Biochemist: A phenylalanine on one helix of the target sits among aliphatic side chains, close to a strand with a free edge. The target is a CTAG/PCC1 family protein from a Candidatus Lokiarchaeota archaeon, possibly just one domain of it: MENQNFFSIESQVVIKFSNPNLCNIAYQSFLPDFNTKLSPRSKITMDKNNSSLIFNINSNDITAFRASINEIINNFRIFDHTLEIYNPM

The starting design is a 92-residue minibinder: DTATITATLDVTITIEVEELDDGIYLITITIKGTIYFESSNGNSYIIENTAIIYKYIPGPDDDGELDEEIEEPGDKAPEIVAAFLAFFIDLN

Structure prediction before any mutation:
């Protein structure tokens, strides 16, 4: 497990919503997974502005990075499917 | 109907090599992806992802590695691209 080359990934994922209310609902839905989550191998922060969710990811290896992306994707998929069933208008 | 209506993916990859100090090199790979997503419920989303990969190569143990071309991002880029594609596939 000796790594002779330094490797780092910085990533930003921005999800832009059509309106601030939808963004806020999504933000509340994501909070449990992202508000208190800290990992030594990957750091994810989630911020909200008016109509966007902003995720900043810092990872030291590709596996941790992919896991972080998958977590964002899974939360978004669940949120979008919930909107389709719930139809919050 | 539970399927997404449309999704468009734009991807760009940029590679830079910088000598930071004697025999120390920084390879920076920038991958930008944009997904324009429109759900069947009428909502639209724009999902932007920027990934910057930093790799330090301690010279001078491998003096010829910079001469091997700056195209070695292929060793790491496929997994980053796969992460973007998974984002896209899961939304479709």

How do they meet?

Structural biologist: The structures and outcomes here all come from computation, with no affinity measured. The binder's third strand pairs with the target's edge strand, from F6 to K16. Binder side chains also reach the target's helical face, including I62, I73 and that phenylalanine, F76.

Biochemist: The first mutant has Y45F and I52L, both in the binder's third strand. What happens?

Structural biologist: Computed binding goes down, and the mutant can't be placed reliably. Y45 lay against target F17 and F76 and hydrogen-bonded to D80, which phenylalanine cannot do. I52 paired with target E10 through its backbone, and leucine favors strands less. Either change could be responsible.

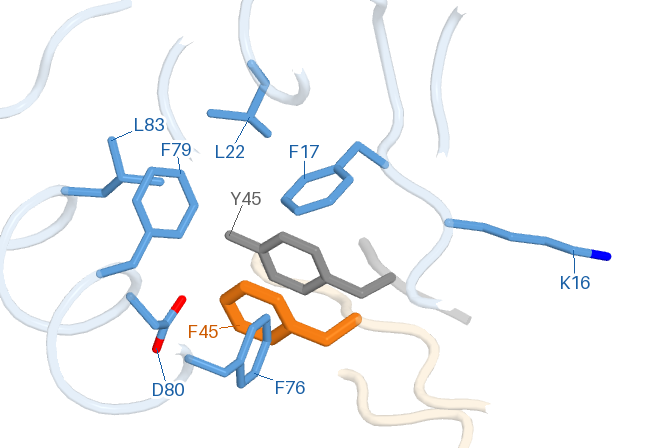
Y45F near target F17, F76 and D80, with the old side chain gray, the new one orange and target residues blue. These views use one predicted model apiece and draw its polar contacts as dashes; a bond that most other predictions lack is treated as absent in the text.

Biochemist: And Y54R, in the same strand?

Structural biologist: It is predicted to strengthen binding. The tyrosine rested against target S8 and E10 and hydrogen-bonded to E10. Arginine keeps the backbone bond to S8 and forms a salt bridge with E10. That charge pairing probably explains the gain, even as binder I80 loses touch with target F65. This becomes the current lead.

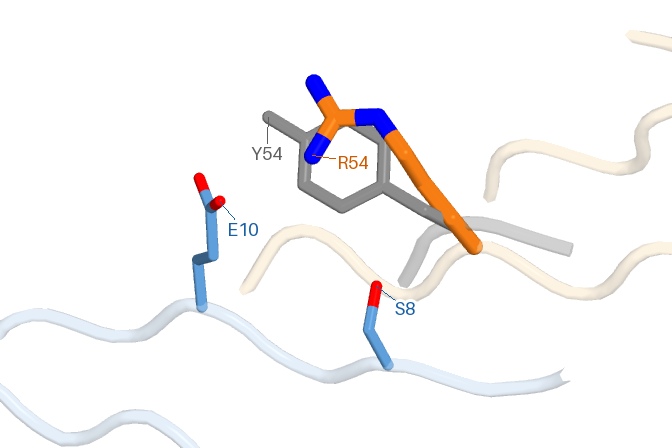
Y54R beside target S8 and E10.

Biochemist: What about E48D with L91F?

Structural biologist: Computed binding holds steady. The shorter acid keeps the backbone bond to target V14 and the salt bridge with K16. In the binder's tail, L91 only grazed target I73, while phenylalanine reaches F76 and R77, without a net benefit. Neither is kept.

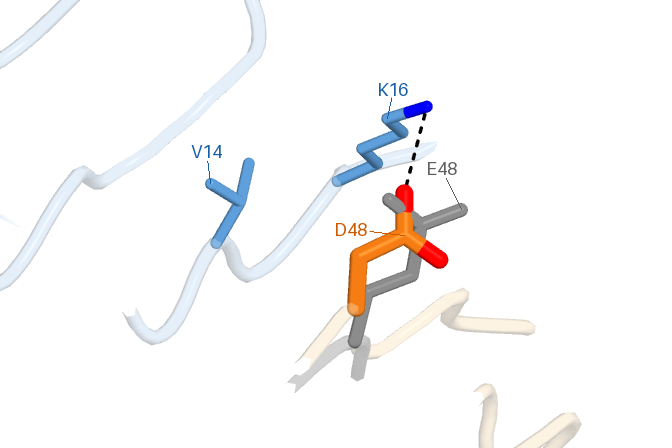
E48D with target V14 and K16.

Biochemist: S40T, in a binder loop?

Structural biologist: Predicted binding is unchanged. Both side chains have a hydroxyl and both hydrogen-bond to target E84, so the extra methyl seems immaterial. Serine stays.

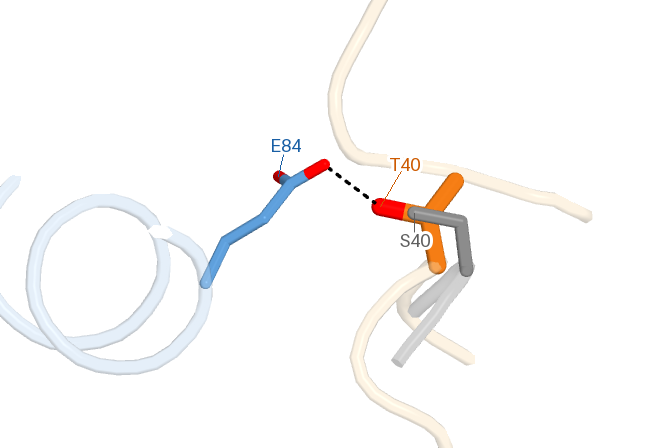
S40T next to target E84.

Biochemist: Then D63H and F87L, in the binder's helix?

Structural biologist: They leave computed binding about level. Position 63 has no consistent target contact either way. F87 touched target I69 and leucine touches I73, so either hydrophobic residue seems to serve. The current lead stands.

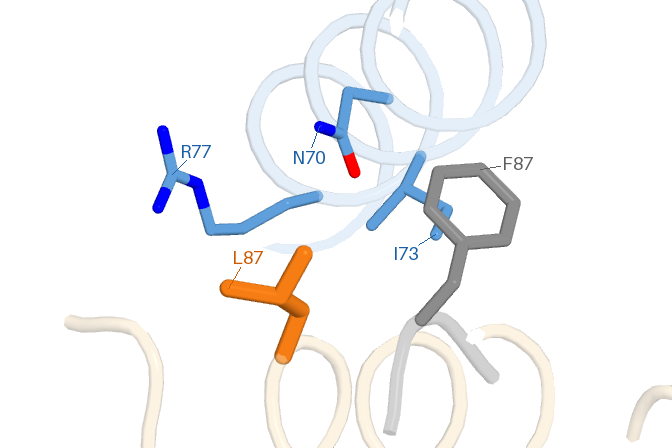
F87L near target N70, I73 and R77.

Biochemist: How does T4I with S39T fare?

Structural biologist: The pair is predicted to weaken binding, and no trustworthy complex emerges. T4, near the binder's N-terminus, made no lasting contact, and S39 in the second strand only brushed target D80 and E84. Such light contacts don't explain the loss.

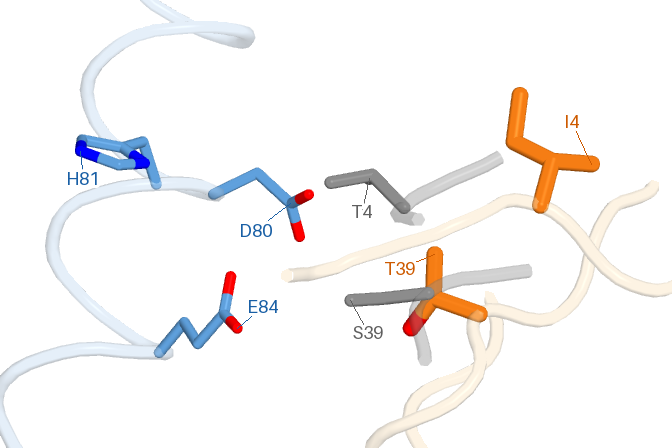
S39T and T4I near target D80, H81 and E84.

Biochemist: F37L in the second strand, together with D90I at the helix's end?

Structural biologist: Computed binding goes up, and both enter the current lead. Leucine keeps the phenylalanine's contact with target F76. D90 hardly reached target R77, whereas isoleucine lies against I73 and R77 and hydrogen-bonds to R77 through its backbone. Binder I80 also picks up target I9. Removing a charge beside a hydrophobic patch may help, though the substitutions can't be credited separately.

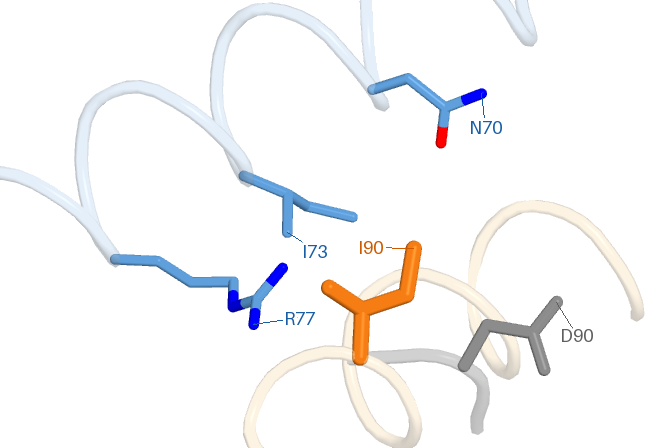
D90I with target N70, I73 and R77.

Biochemist: What do N43W and L66Q do?

Structural biologist: Computed binding goes down sharply, leaving the binder's position uncertain. N43, early in the third strand, sat against target L22, where tryptophan may be too large. L66 had no regular target contact, but glutamine there could unsettle the binder's own helix. The blame could lie with either.

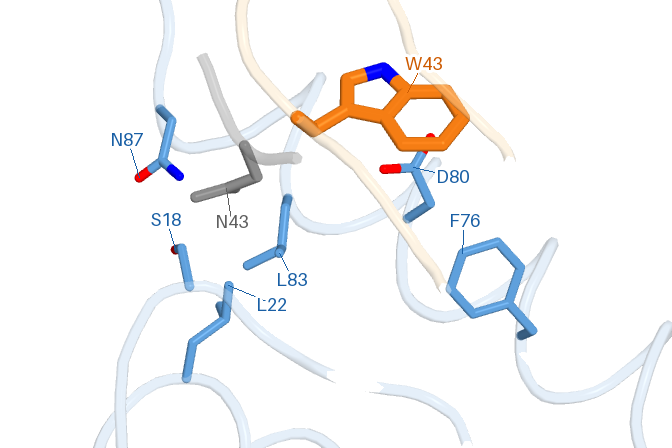
N43W among target S18, L22, F76 and L83.

Biochemist: A3T and T14I?

Structural biologist: There is no real shift in computed binding. A3, near the binder's N-terminus, leaned on target E84, and threonine only skims D80 and E84. Position 14 in the first strand stays clear of the target. Both are dropped.

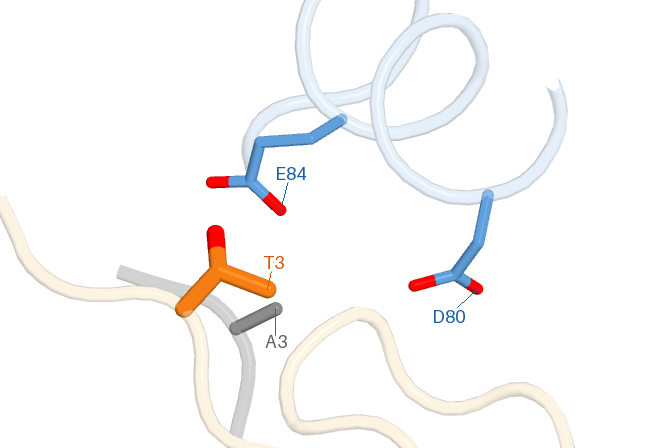
A3T beside target D80 and E84.

Biochemist: Back in the third strand, I47R with N49L?

Structural biologist: That mutant is predicted to weaken binding greatly. I47 nestled against target I15 and F76, and N49 against V13. The binder now adopts another pose, and neither new residue holds a contact. Burying arginine's charge among hydrophobic side chains is the likely problem, although N49L may contribute.

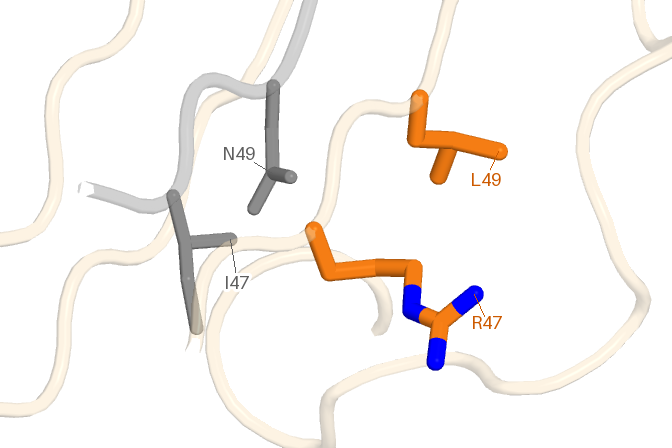
Close-up of I47R and N49L on the binder.

Biochemist: And A3T alone?

Structural biologist: Again, predicted binding stays put. This time the threonine hydrogen-bonds to target E84, which alanine simply touched. An exposed bond like this may merely replace one to water, and A3 remains.

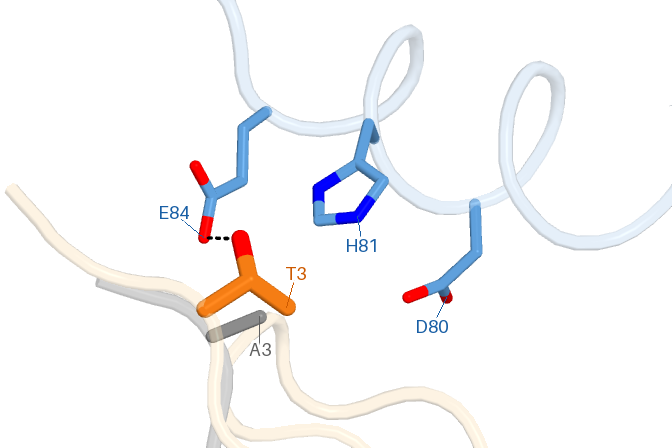
A3T with target D80, H81 and E84.

Biochemist: K55Y, late in the third strand?

Structural biologist: Computed binding is much the same. Lysine just brushed target F6 and F7. Tyrosine settles against F7, but binder I90 loses contact with target R77, perhaps offsetting that. It isn't carried forward.

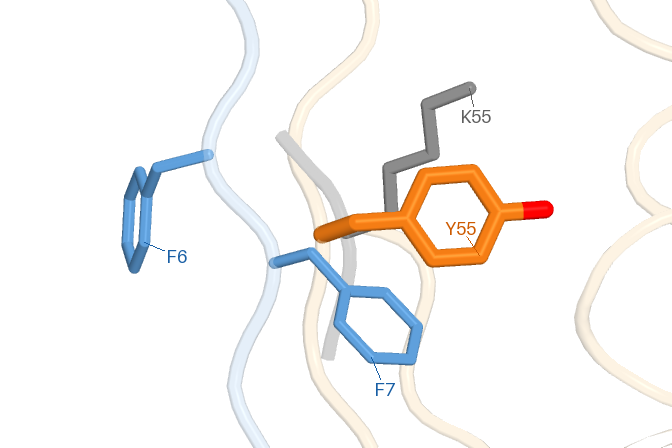
K55Y beside target F6 and F7.

Biochemist: What follows from N41K and R54N?

Structural biologist: Computed binding goes down. N41, in a binder loop, hydrogen-bonded to target D80's side chain and backbone, while lysine only grazes E84 and M89. Asparagine at 54 keeps the backbone bond to target S8 but gives up the E10 salt bridge. Given Y54R's result, I suspect the lost bridge matters.

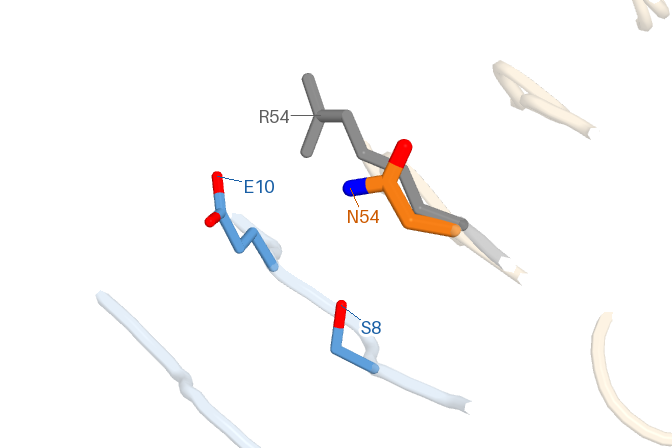
R54N with target S8 and E10.

Biochemist: A51T and Y56I, both in the pairing strand?

Structural biologist: Together they are predicted to strengthen binding, so the current lead takes both. Alanine scarcely reached target S11, but threonine lies against it and forms a hydrogen bond. Isoleucine preserves tyrosine's backbone bond and side-chain contact with target F6. Nearby, binder N49 trades contact with target V13 for a bond to Q12's backbone, T50 loses its bond to S11, and K55 gains F7. Both new residues are beta-branched, which may also steady the strand.

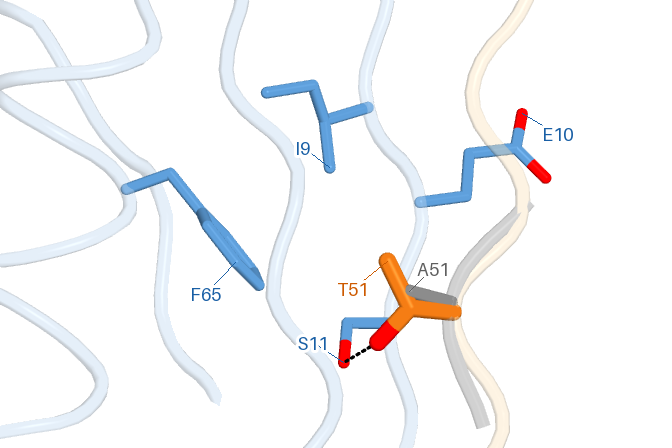
A51T among target I9, E10, S11 and F65.

Biochemist: T2W, near the binder's N-terminus?

Structural biologist: It makes no appreciable difference to computed binding. Tryptophan, like threonine, only skims target E84, although binder N41 gains a backbone bond to that residue. The ring apparently finds nothing to fill, and T2 stays.

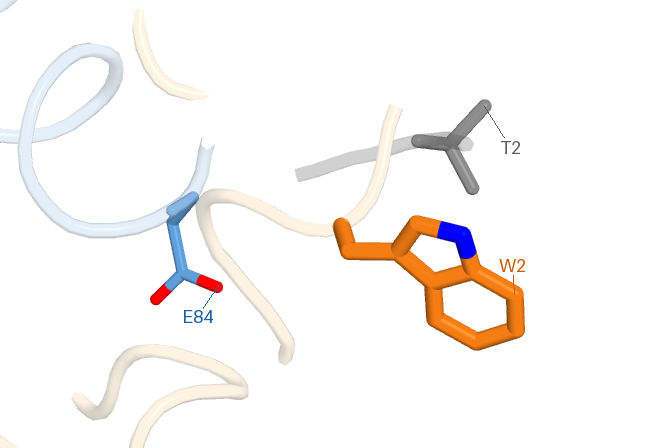
T2W near target E84.

Biochemist: N41R with S44K?

Structural biologist: Computed binding is level, so neither is adopted. Arginine gives up the bonds to target D80 and rests against E84. Position 44, in the third strand, still only brushes target K16 and S18. So N41's bonds look replaceable, which points further toward R54N as the cause of the earlier drop.

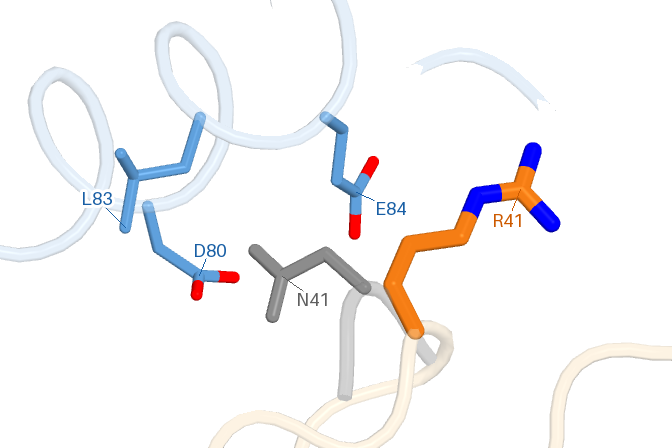
N41R with target D80, L83 and E84.

Biochemist: What about I90V?

Structural biologist: Predicted binding hardly moves. The shorter valine loses the contact with target I73, while binder P60 picks up target N5. That I73 contact therefore seems dispensable, though the current lead keeps isoleucine.

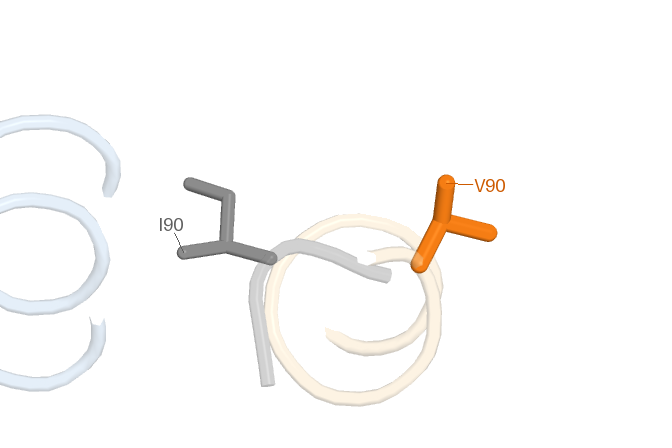
Close-up of I90V on the binder.

Biochemist: And P73L, in the binder's helix?

Structural biologist: Computed binding goes up, and the mutant becomes the current lead. Proline had no stable contact, whereas leucine reaches target F7. Binder Y45 also gains contact with target F79. Covering more of F7 plausibly helps, but K55Y reached it without benefit, so replacing a proline in a helix may matter too.

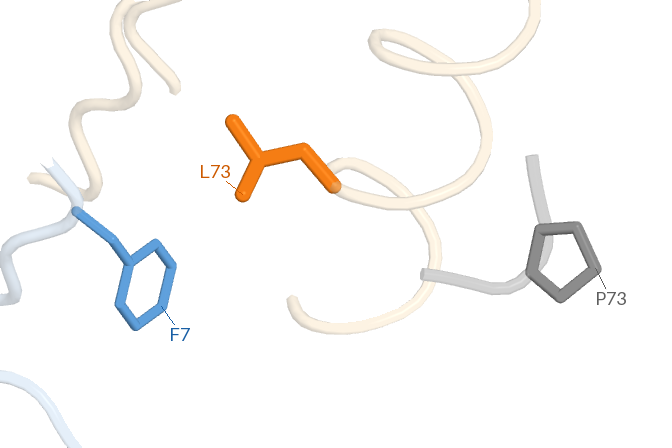
P73L beside target F7.

Biochemist: A82E, further along that helix?

Structural biologist: Computed binding is essentially unchanged. Alanine had no persistent contact, and glutamate forms a salt bridge with target R66, but binder I90 slips off target I73. The two may cancel, and A82 stays.

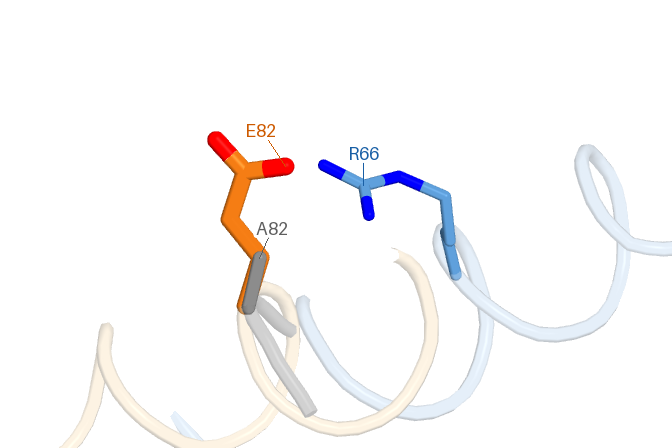
A82E with target R66.

Biochemist: Which design comes out best overall?

Structural biologist: The one carrying F37L, A51T, Y54R, Y56I, P73L and D90I. Its modelled interface is confident, and its predicted binding is far stronger than the starting design's: DTATITATLDVTITIEVEELDDGIYLITITIKGTIYLESSNGNSYIIENTTIIRKIIPGPDDDGELDEEIEELGDKAPEIVAAFLAFFIILN

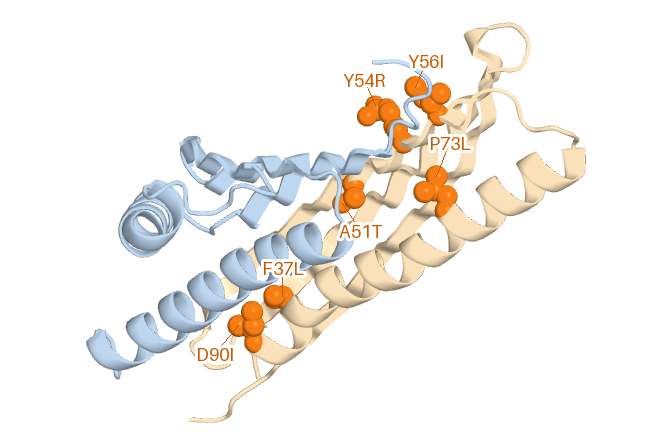
The final complex, with the target pale blue, the binder pale orange and side chains that differ from the start as orange spheres.

Biochemist: So what does this target want from a binder?

Structural biologist: The predictions favor a strand whose backbone, at binder positions 46 to 56, pairs with target K16, V14, Q12, E10, S8 and F6. Along it, they favor arginine at 54 opposite target E10, an acid at 48 opposite K16 and, judging from a paired change, threonine at 51 beside S11.

Around target F76 they favor hydrophobic residues at binder 37, 47, 87 and 90, with tyrosine at 45 also bonding to target D80. Binder L73 covers target F7, and I80 covers I62 and F65.

They argue against a charge at binder 47, great bulk at 43, and losing the hydroxyl at 45 or the positive charge at 54, though each warning comes from a double mutant. Extra contacts at the rim, toward target E84 or R66, bring no predicted gain.